Side-chain swaps in an antibody Fv modelled against barstar

The target was barstar, the inhibitor of the ribonuclease barnase: MSATEAVVVMDGTRLVGHDKFHDSFAETFGFPDFYGRNMDAWIDCMSCLDDPDAGMSKLTIEPGKALTVRINNYLHFKDAAPQQWVDLMECAAFVNWRRTEKGRGAVLALAFYD

The starting Fv was: VH: QVQLQESGPGLVKPSETLSLTCTVSGFSVEYSGWHWVRQAPGKGLEWLGVIYAGSGPTYNTPFTSRLTISVDTSKNQFSLKLSSVTAADTAVYYCARSKILALDHWGQGTLVTVSS VL: EIVLTQSPDFQSVTPKEKVTITCRASQSVGVYLHWYQQKPDQSPKLLIKHIKVLVSGIPSRFSGSGSGTDFTLTINSLEAEDAATYYCQQFFKYIATFGQGTKLEIK

Predicted starting complex, target first:
């Protein structure tokens, strides 16, 4: 637990299904109107959390910091949508990996609460 | 295990429309990107386009006027229609899935011959 | 359009040799550069994704490297089963393209 990290809380029960997942993230983060509603678009938006000038998210964090997305009720999401669960894990890891390969710091962490 | 299977006529007359369907099992077409790639006999791979169920298709530039890719989530299928075909469109057509923009699963391919 | 140019077009190789195949992009493709293997009468198979990430189940003799516009697929100790055509592919932001392919044959 970190008092110094920015944290966004999301409800895993509201992430089940393609439309609910993308609606929840787009609303929570304020993704642009042209958001593609797929995980490749999600990666692009989440990779820019520390860059308010990119226009990929209204919710931003200070450059060089990371955001923790805390997912409550995570077992419900994992059990009801195992394909989405795996996609979330892989895409979040890829966001940070792609940034690290360009010499930038990680921007995203996931935390799971039941 | 994700499996993709192409189906459709193997012979199409010039000027008509080539129509193929990819049936997906073991994974929902609602997620990921779904691609068509073709390979003329003895030639290399040519990417035709991709569709995401939530956002619609993107086509390779030479095909924008002739190609339609669509998805049917209720049947767990996606399709290709290529209009005004010529002999140059004779090829093996593959469907494929992408994750993080890499094509990690492919159908077995189906040969479509364009001939009178 | 991003053009990928592979080298060589064809190579006849002896088992146990180290093989290097190059792919040059006409502009930067970020990390979205992938390698596929295609054996005769078979579908392509993804070998390496995102420049250097080996796909699960692919033998460790395969590796990828490079950045920007210059990329390399390496087979450190060629096996007979590696006789195939190899393609690089990019999918950076706009449209995907493939290289023209490199055919490896075993002597």
């Amino acid at each position: 637990m970190s008092a110094t990290e920015a944290v966004v809380v999301m409800d895993g029960t509201r992430l089940v299904g393609h439309d609910k997942f993308h609606d929840s993230f787009a609303e929570t983060f304020g993704f642009p109107d042209f958001y593609g509603r797929n995980m490749d678009a999600w990666i692009d938006c989440m990779s820019c959390l520390d860059d308010p000038d990119a226009g990929m998210s209204k919710l931003t964090i200070e450059p060089g910091k990371a955001l923790t997305v805390r997912i409550n009720n995570y077992l419900h999401f994992k059990d009801a949508a195992p394909q989405q669960w795996v996609d979330l894990m892989e895409c979040a890891a890829f966001v940070n990996w792609r940034r690290t390969e360009k010499g930038r710091g990680a921007v995203l962490a996931l935390a799971f609460y039941d | 295990q994700v499996q993709l299977q192409e189906s459709g006529p193997g012979l199409v007359k010039p000027s008509e429309t080539l129509s193929l369907t990819c049936t997906v099992s073991g994974f929902s077409v609602e997620y990921s990107g779904w691609h068509w790639v073709r390979q003329a006999p003895g030639k290399g791979l040519e990417w035709l386009g991709v569709i995401y169920a939530g956002s619609g298709p993107t086509y390779n530039t030479p095909f924008t006027s002739r190609l339609t890719i669509s998805v049917d989530t209720s049947k767990n299928q996606f399709s290709l229609k290529l209009s005004s075909v010529t002999a140059a469109d004779t090829a093996v057509y593959y469907c494929a899935r992408s994750k993080i923009l890499a094509l990690d699963h492919w159908g077995q391919g189906t040969l479509v011959t364009v001939s009178s | 359009e991003i053009v990928l140019t592979q080298s060589p077009d064809f190579q006849s190789v002896t088992p146990k040799e180290k093989v290097t195949i190059t792919c040059r992009a006409s502009q930067s493709v970020g990390v979205y550069l992938h390698w596929y293997q295609q054996k005769p009468d078979q579908s392509p198979k993804l070998l390496i994704k995102h420049i250097k990430v080996l796909v699960s189940g692919i033998p460790s003799r395969f590796s990828g490297s490079g950045s920007g516009t210059d990329f390399t697929l390496t087979i450190n100790s060629l096996e007979a089963e590696d006789a195939a055509t190899y393609y690089c592919q990019q999918f950076f932001k706009y449209i995907a393209t493939f290289g023209q392919g490199t055919k490896l044959e075993i002597k």

Binder residues carry the prefix H: (heavy) or L: (light), target residues carry none, and numbering is sequential along each chain. The site was mostly helical. H:I100 lay against a largely hydrophobic patch of I43, C91 and F94, while the light chain covered F94, W97, R98 and E101. Heavy-chain loops also reached G36, N38 and D40, along with H18, Q83, Q84 and D87. All structures and binding changes were computed, and none was checked by experiment. Each step was built from, and compared with, the best design so far, termed the reference.

1. Swapping Y to H at position H:52 and G to I at H:54 made predicted binding far weaker. In the second heavy loop, H:Y52 had rested on N38 and hydrogen-bonded to D40, while H:G54 had only grazed H18 and R37. The variant could not be placed reliably, leaving the cause uncertain.

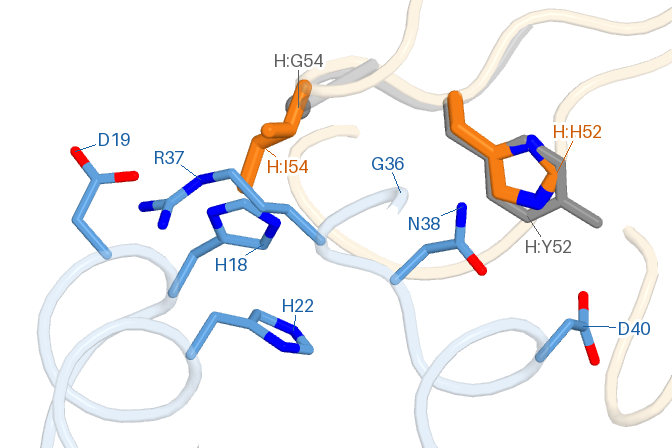
H:52 Y to H and H:54 G to I, overlaid on the reference pose near H18, N38 and D40, with old side chains gray, new ones orange and target residues blue. In every panel, a dashed line is a polar contact in that particular model; a bond that most other predictions lack is treated as absent in the text.

2. With Y to N at position H:31 and G to L at H:54, the design ranked far worse. The tyrosine had lain against H18 and Q84. Losing its ring may have mattered, but no dependable model of the new complex emerged.

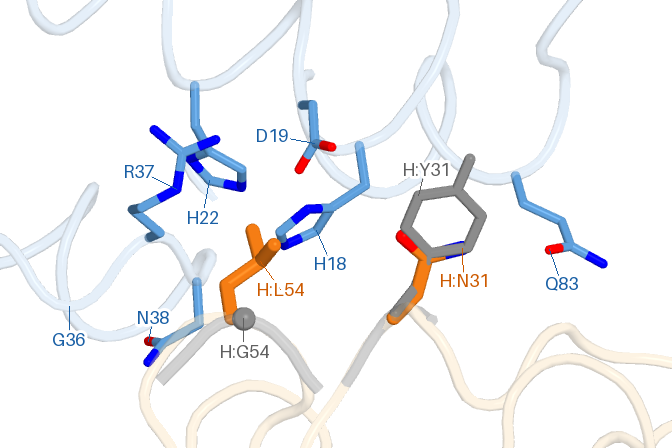
H:31 Y to N and H:54 G to L, overlaid on the reference pose near H18, R37 and Q83.

3. Pairing E to K at position H:30 with G to E at H:54 was computed to be strongly unfavorable. H:K30 kept the contact with H18. H:E54 formed a salt bridge with R37 but approached the like-charged D19, and H:S55 lost its hydrogen bond to the G36 backbone. These costs perhaps outweighed the bridge and new hydrogen bonds elsewhere.

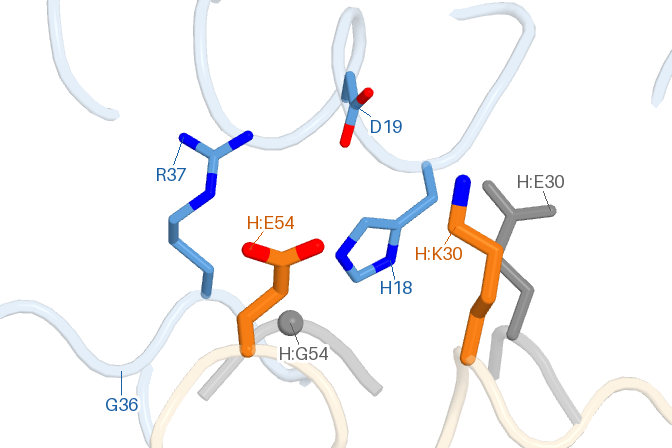
H:30 E to K and H:54 G to E beside H18, D19 and R37.

4. Changing Y to F at position H:52 and Y to V at L:32 was predicted to impair binding severely. The swaps removed side chains that had hydrogen-bonded to D40 and R98, respectively, and the light-chain ring that had met F94. Without a trustworthy pose, these losses remained only possible explanations.

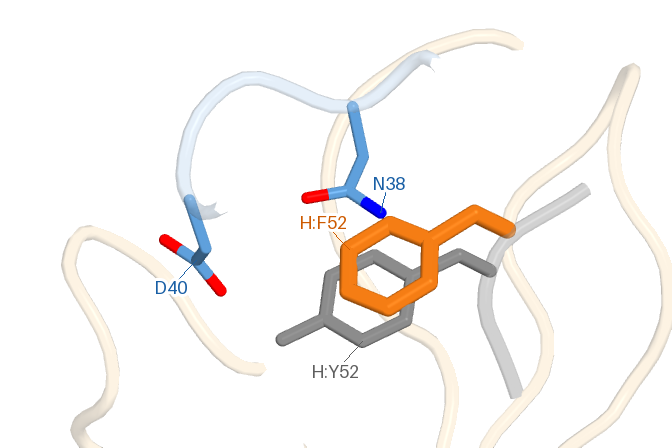
H:52 Y to F beside N38 and D40.

5. Predicted binding was much weaker after E to Q at position H:30 and G to Q at H:54. Both original residues had bordered H18, but the new pose was too uncertain to explain the result.

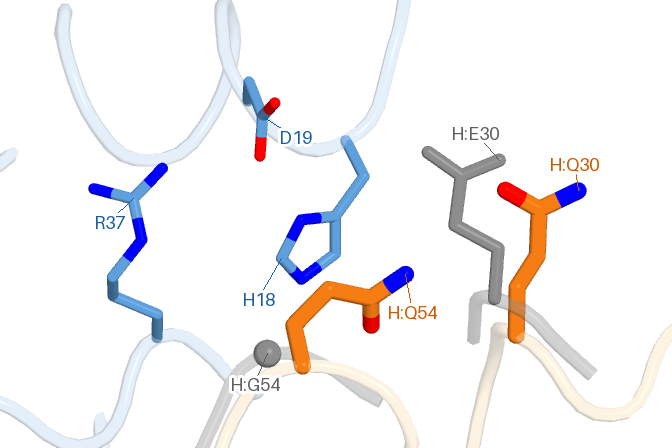
H:30 E to Q and H:54 G to Q near H18, D19 and R37.

6. Swapping Y to F at position H:31 and L to R at H:101 was predicted to improve binding. H:F31 still met H18 and Q84, suggesting that the hydroxyl was dispensable. In the third heavy loop, arginine retained leucine's contact with D40 and added a salt bridge to D44. A positive charge plausibly suited this acidic pair, although neither swap was tested alone. Both entered the reference.

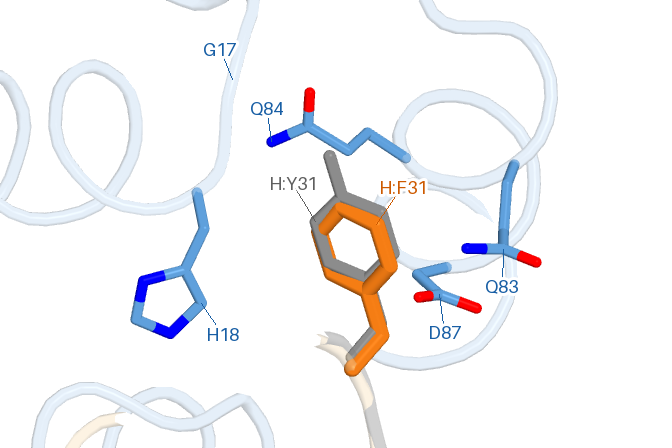
H:31 Y to F near H18, Q83 and Q84.

7. A variant with G to E at position H:54 and R to L at H:101 ranked far worse. Leucine still touched D40 but gave up the D44 bridge, and glutamate again sat near D19. Both swaps probably degraded the charge match.

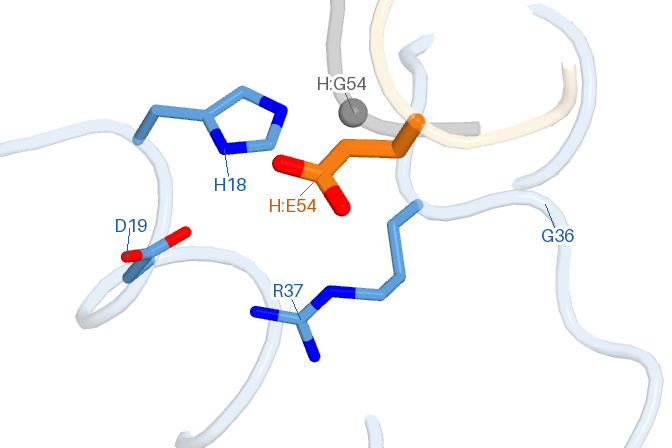
H:54 G to E beside H18, D19 and R37.

8. Together, I to F at position H:100 and G to D at L:30 were computed to be favorable. The ring kept I43, C91 and F94 and also reached E90. In the first light loop, where glycine had lacked a steady partner, aspartate formed salt bridges with R98 and K102. These gains apparently offset losses that included the hydrogen bond from L:Y32 to R98. The variant became the reference.

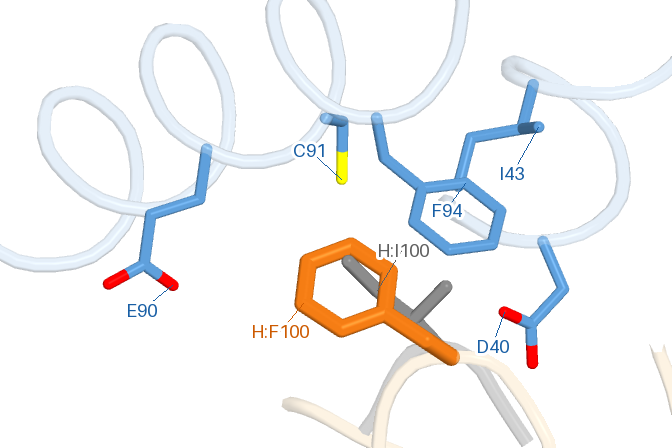
H:100 I to F among I43, E90, C91 and F94.

9. Changing G to A at position H:54 and K to L at L:52 gave weaker predicted binding. Alanine settled against H18, but leucine only brushed W97 and E101. Losing the lysine's salt bridge to E101 was the likelier cost.

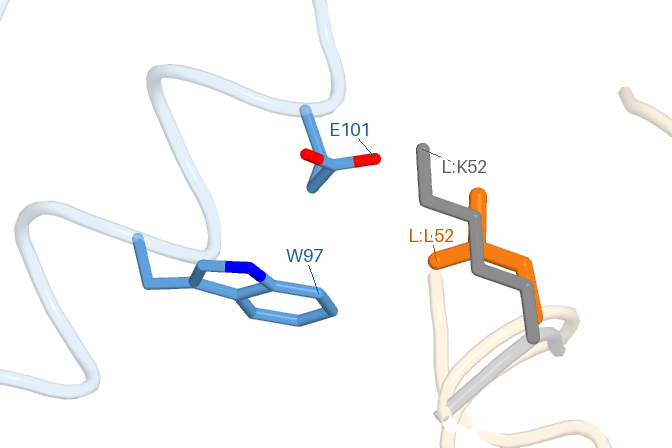
L:52 K to L beside W97 and E101.

10. The swaps F to S at position H:31 and Y to L at H:52 were computed to be highly unfavorable. Serine traded ring packing on Q83 and Q84 for a hydrogen bond to D87. Leucine kept N38 but lost D40, hydrogen bond included. New polar contacts seemingly could not replace the aromatic side chains.

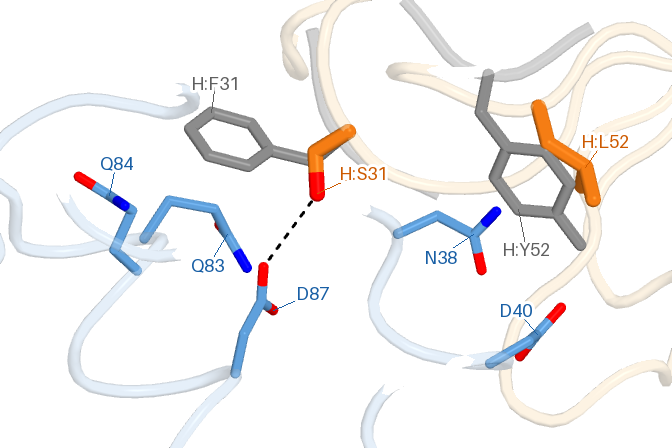
H:31 F to S and H:52 Y to L with N38, D40, Q84 and D87.

11. With G to Y at position H:54 and R to A at H:101, the design ranked worse. Tyrosine leaned on H18, but alanine held neither D40 nor D44, consistent with a need for reach and positive charge there.

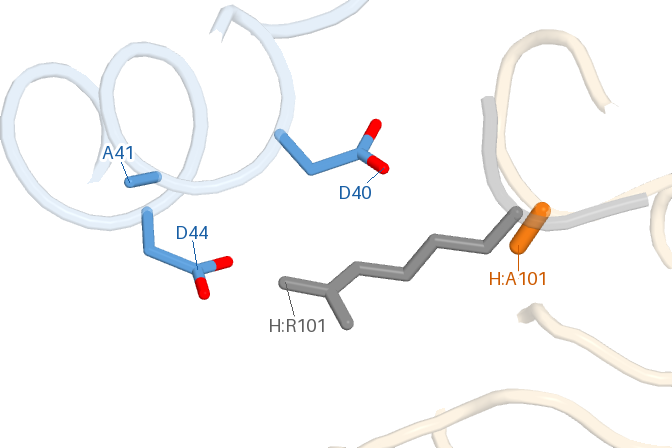
H:101 R to A near D40 and D44.

12. Swapping G to H at position H:54 and F to M at H:100 left predicted binding about unchanged, and the reference stood. Histidine met H18, while methionine retained only F94 of the ring's partners. A gain may have balanced a loss, or both swaps may have been tolerated.

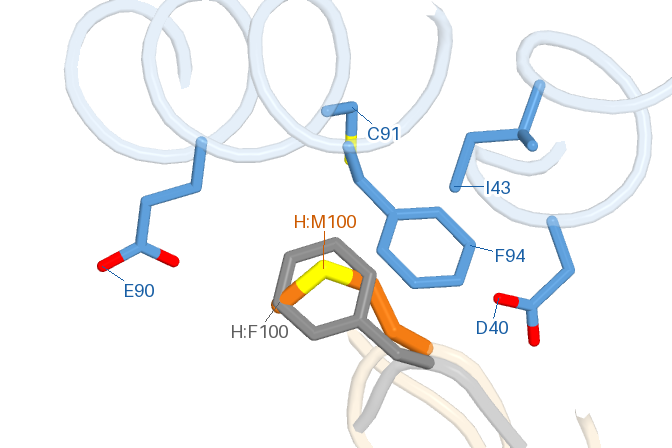
H:100 F to M among I43, C91 and F94.

13. Combining F to Y at position H:100 with Y to N at L:32 was predicted to impair binding greatly. H:Y100 kept the hydrophobic patch and hydrogen-bonded to E90. L:N32, however, lost F94 and scarcely reached R98, and L:V31 lost W97. Poorer light-chain packing was a plausible cause, though a cost from the added hydroxyl could not be excluded.

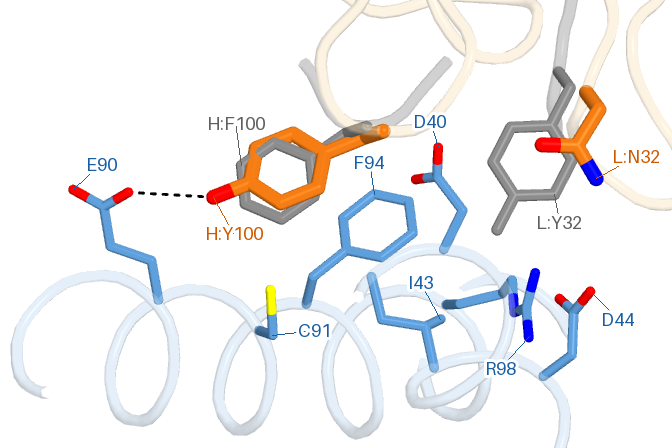
H:100 F to Y and L:32 Y to N near E90, F94 and R98.

14. Predicted binding was weaker with F to I at position H:100 and R to Y at H:101. Isoleucine held the hydrophobic patch but not E90, and H:K99 lost a salt bridge to E90. H:Y101 hydrogen-bonded to D44 and the D40 backbone, perhaps a poor substitute for arginine's charge.

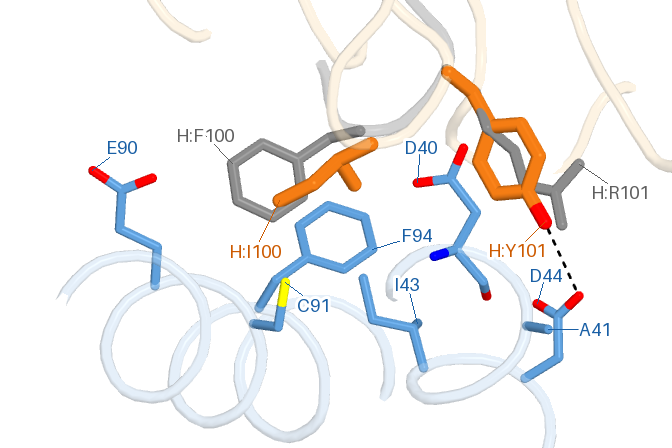
H:100 F to I and H:101 R to Y near D40, D44 and F94.

15. The variant with S to Y at position H:32 and F to I at H:100 ranked better and became the reference. Serine had made no lasting contact, whereas tyrosine lay against D87 and hydrogen-bonded to it. Isoleucine kept I43, C91 and F94. Since the same return to isoleucine had accompanied a decline in step 14, the partner swaps probably explained the difference.

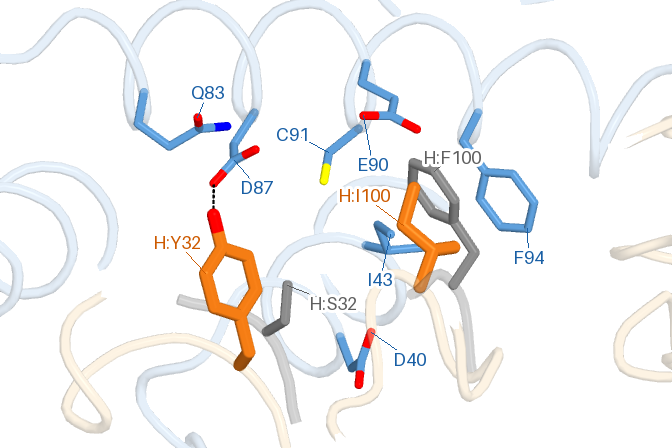
H:32 S to Y and H:100 F to I near I43, D87 and F94.

The best design, from step 15, ranked far better than the start and differed from it by H:F31, H:Y32, H:R101 and L:D30: VH: QVQLQESGPGLVKPSETLSLTCTVSGFSVEFYGWHWVRQAPGKGLEWLGVIYAGSGPTYNTPFTSRLTISVDTSKNQFSLKLSSVTAADTAVYYCARSKIRALDHWGQGTLVTVSS VL: EIVLTQSPDFQSVTPKEKVTITCRASQSVDVYLHWYQQKPDQSPKLLIKHIKVLVSGIPSRFSGSGSGTDFTLTINSLEAEDAATYYCQQFFKYIATFGQGTKLEIK

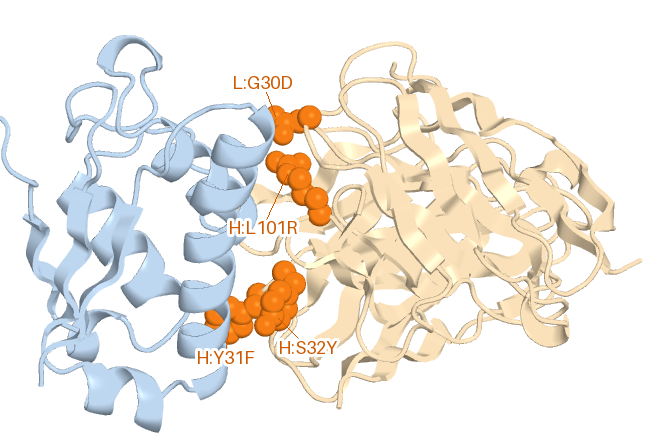
The final complex, with barstar pale blue, the Fv pale orange and side chains differing from the start as orange spheres.

Because swaps came in pairs, the preferences of single positions remained inferences. The predictions favored a hydrophobic residue at H:100 against I43, C91 and F94, with isoleucine and phenylalanine both serving. Around it they favored complementary charges: H:R101 facing D44, L:D30 facing R98 and K102, and L:K52 facing E101. They also favored an aromatic ring at H:31 by Q84, and tyrosines at H:32 for D87, H:52 for N38 and D40, and L:32 for F94. They argued against removing those charges, replacing the rings at H:31, H:52 or L:32 with smaller side chains, or placing an acid at H:54 near D19. No variant that replaced H:G54 ranked better, although the one carrying histidine held level.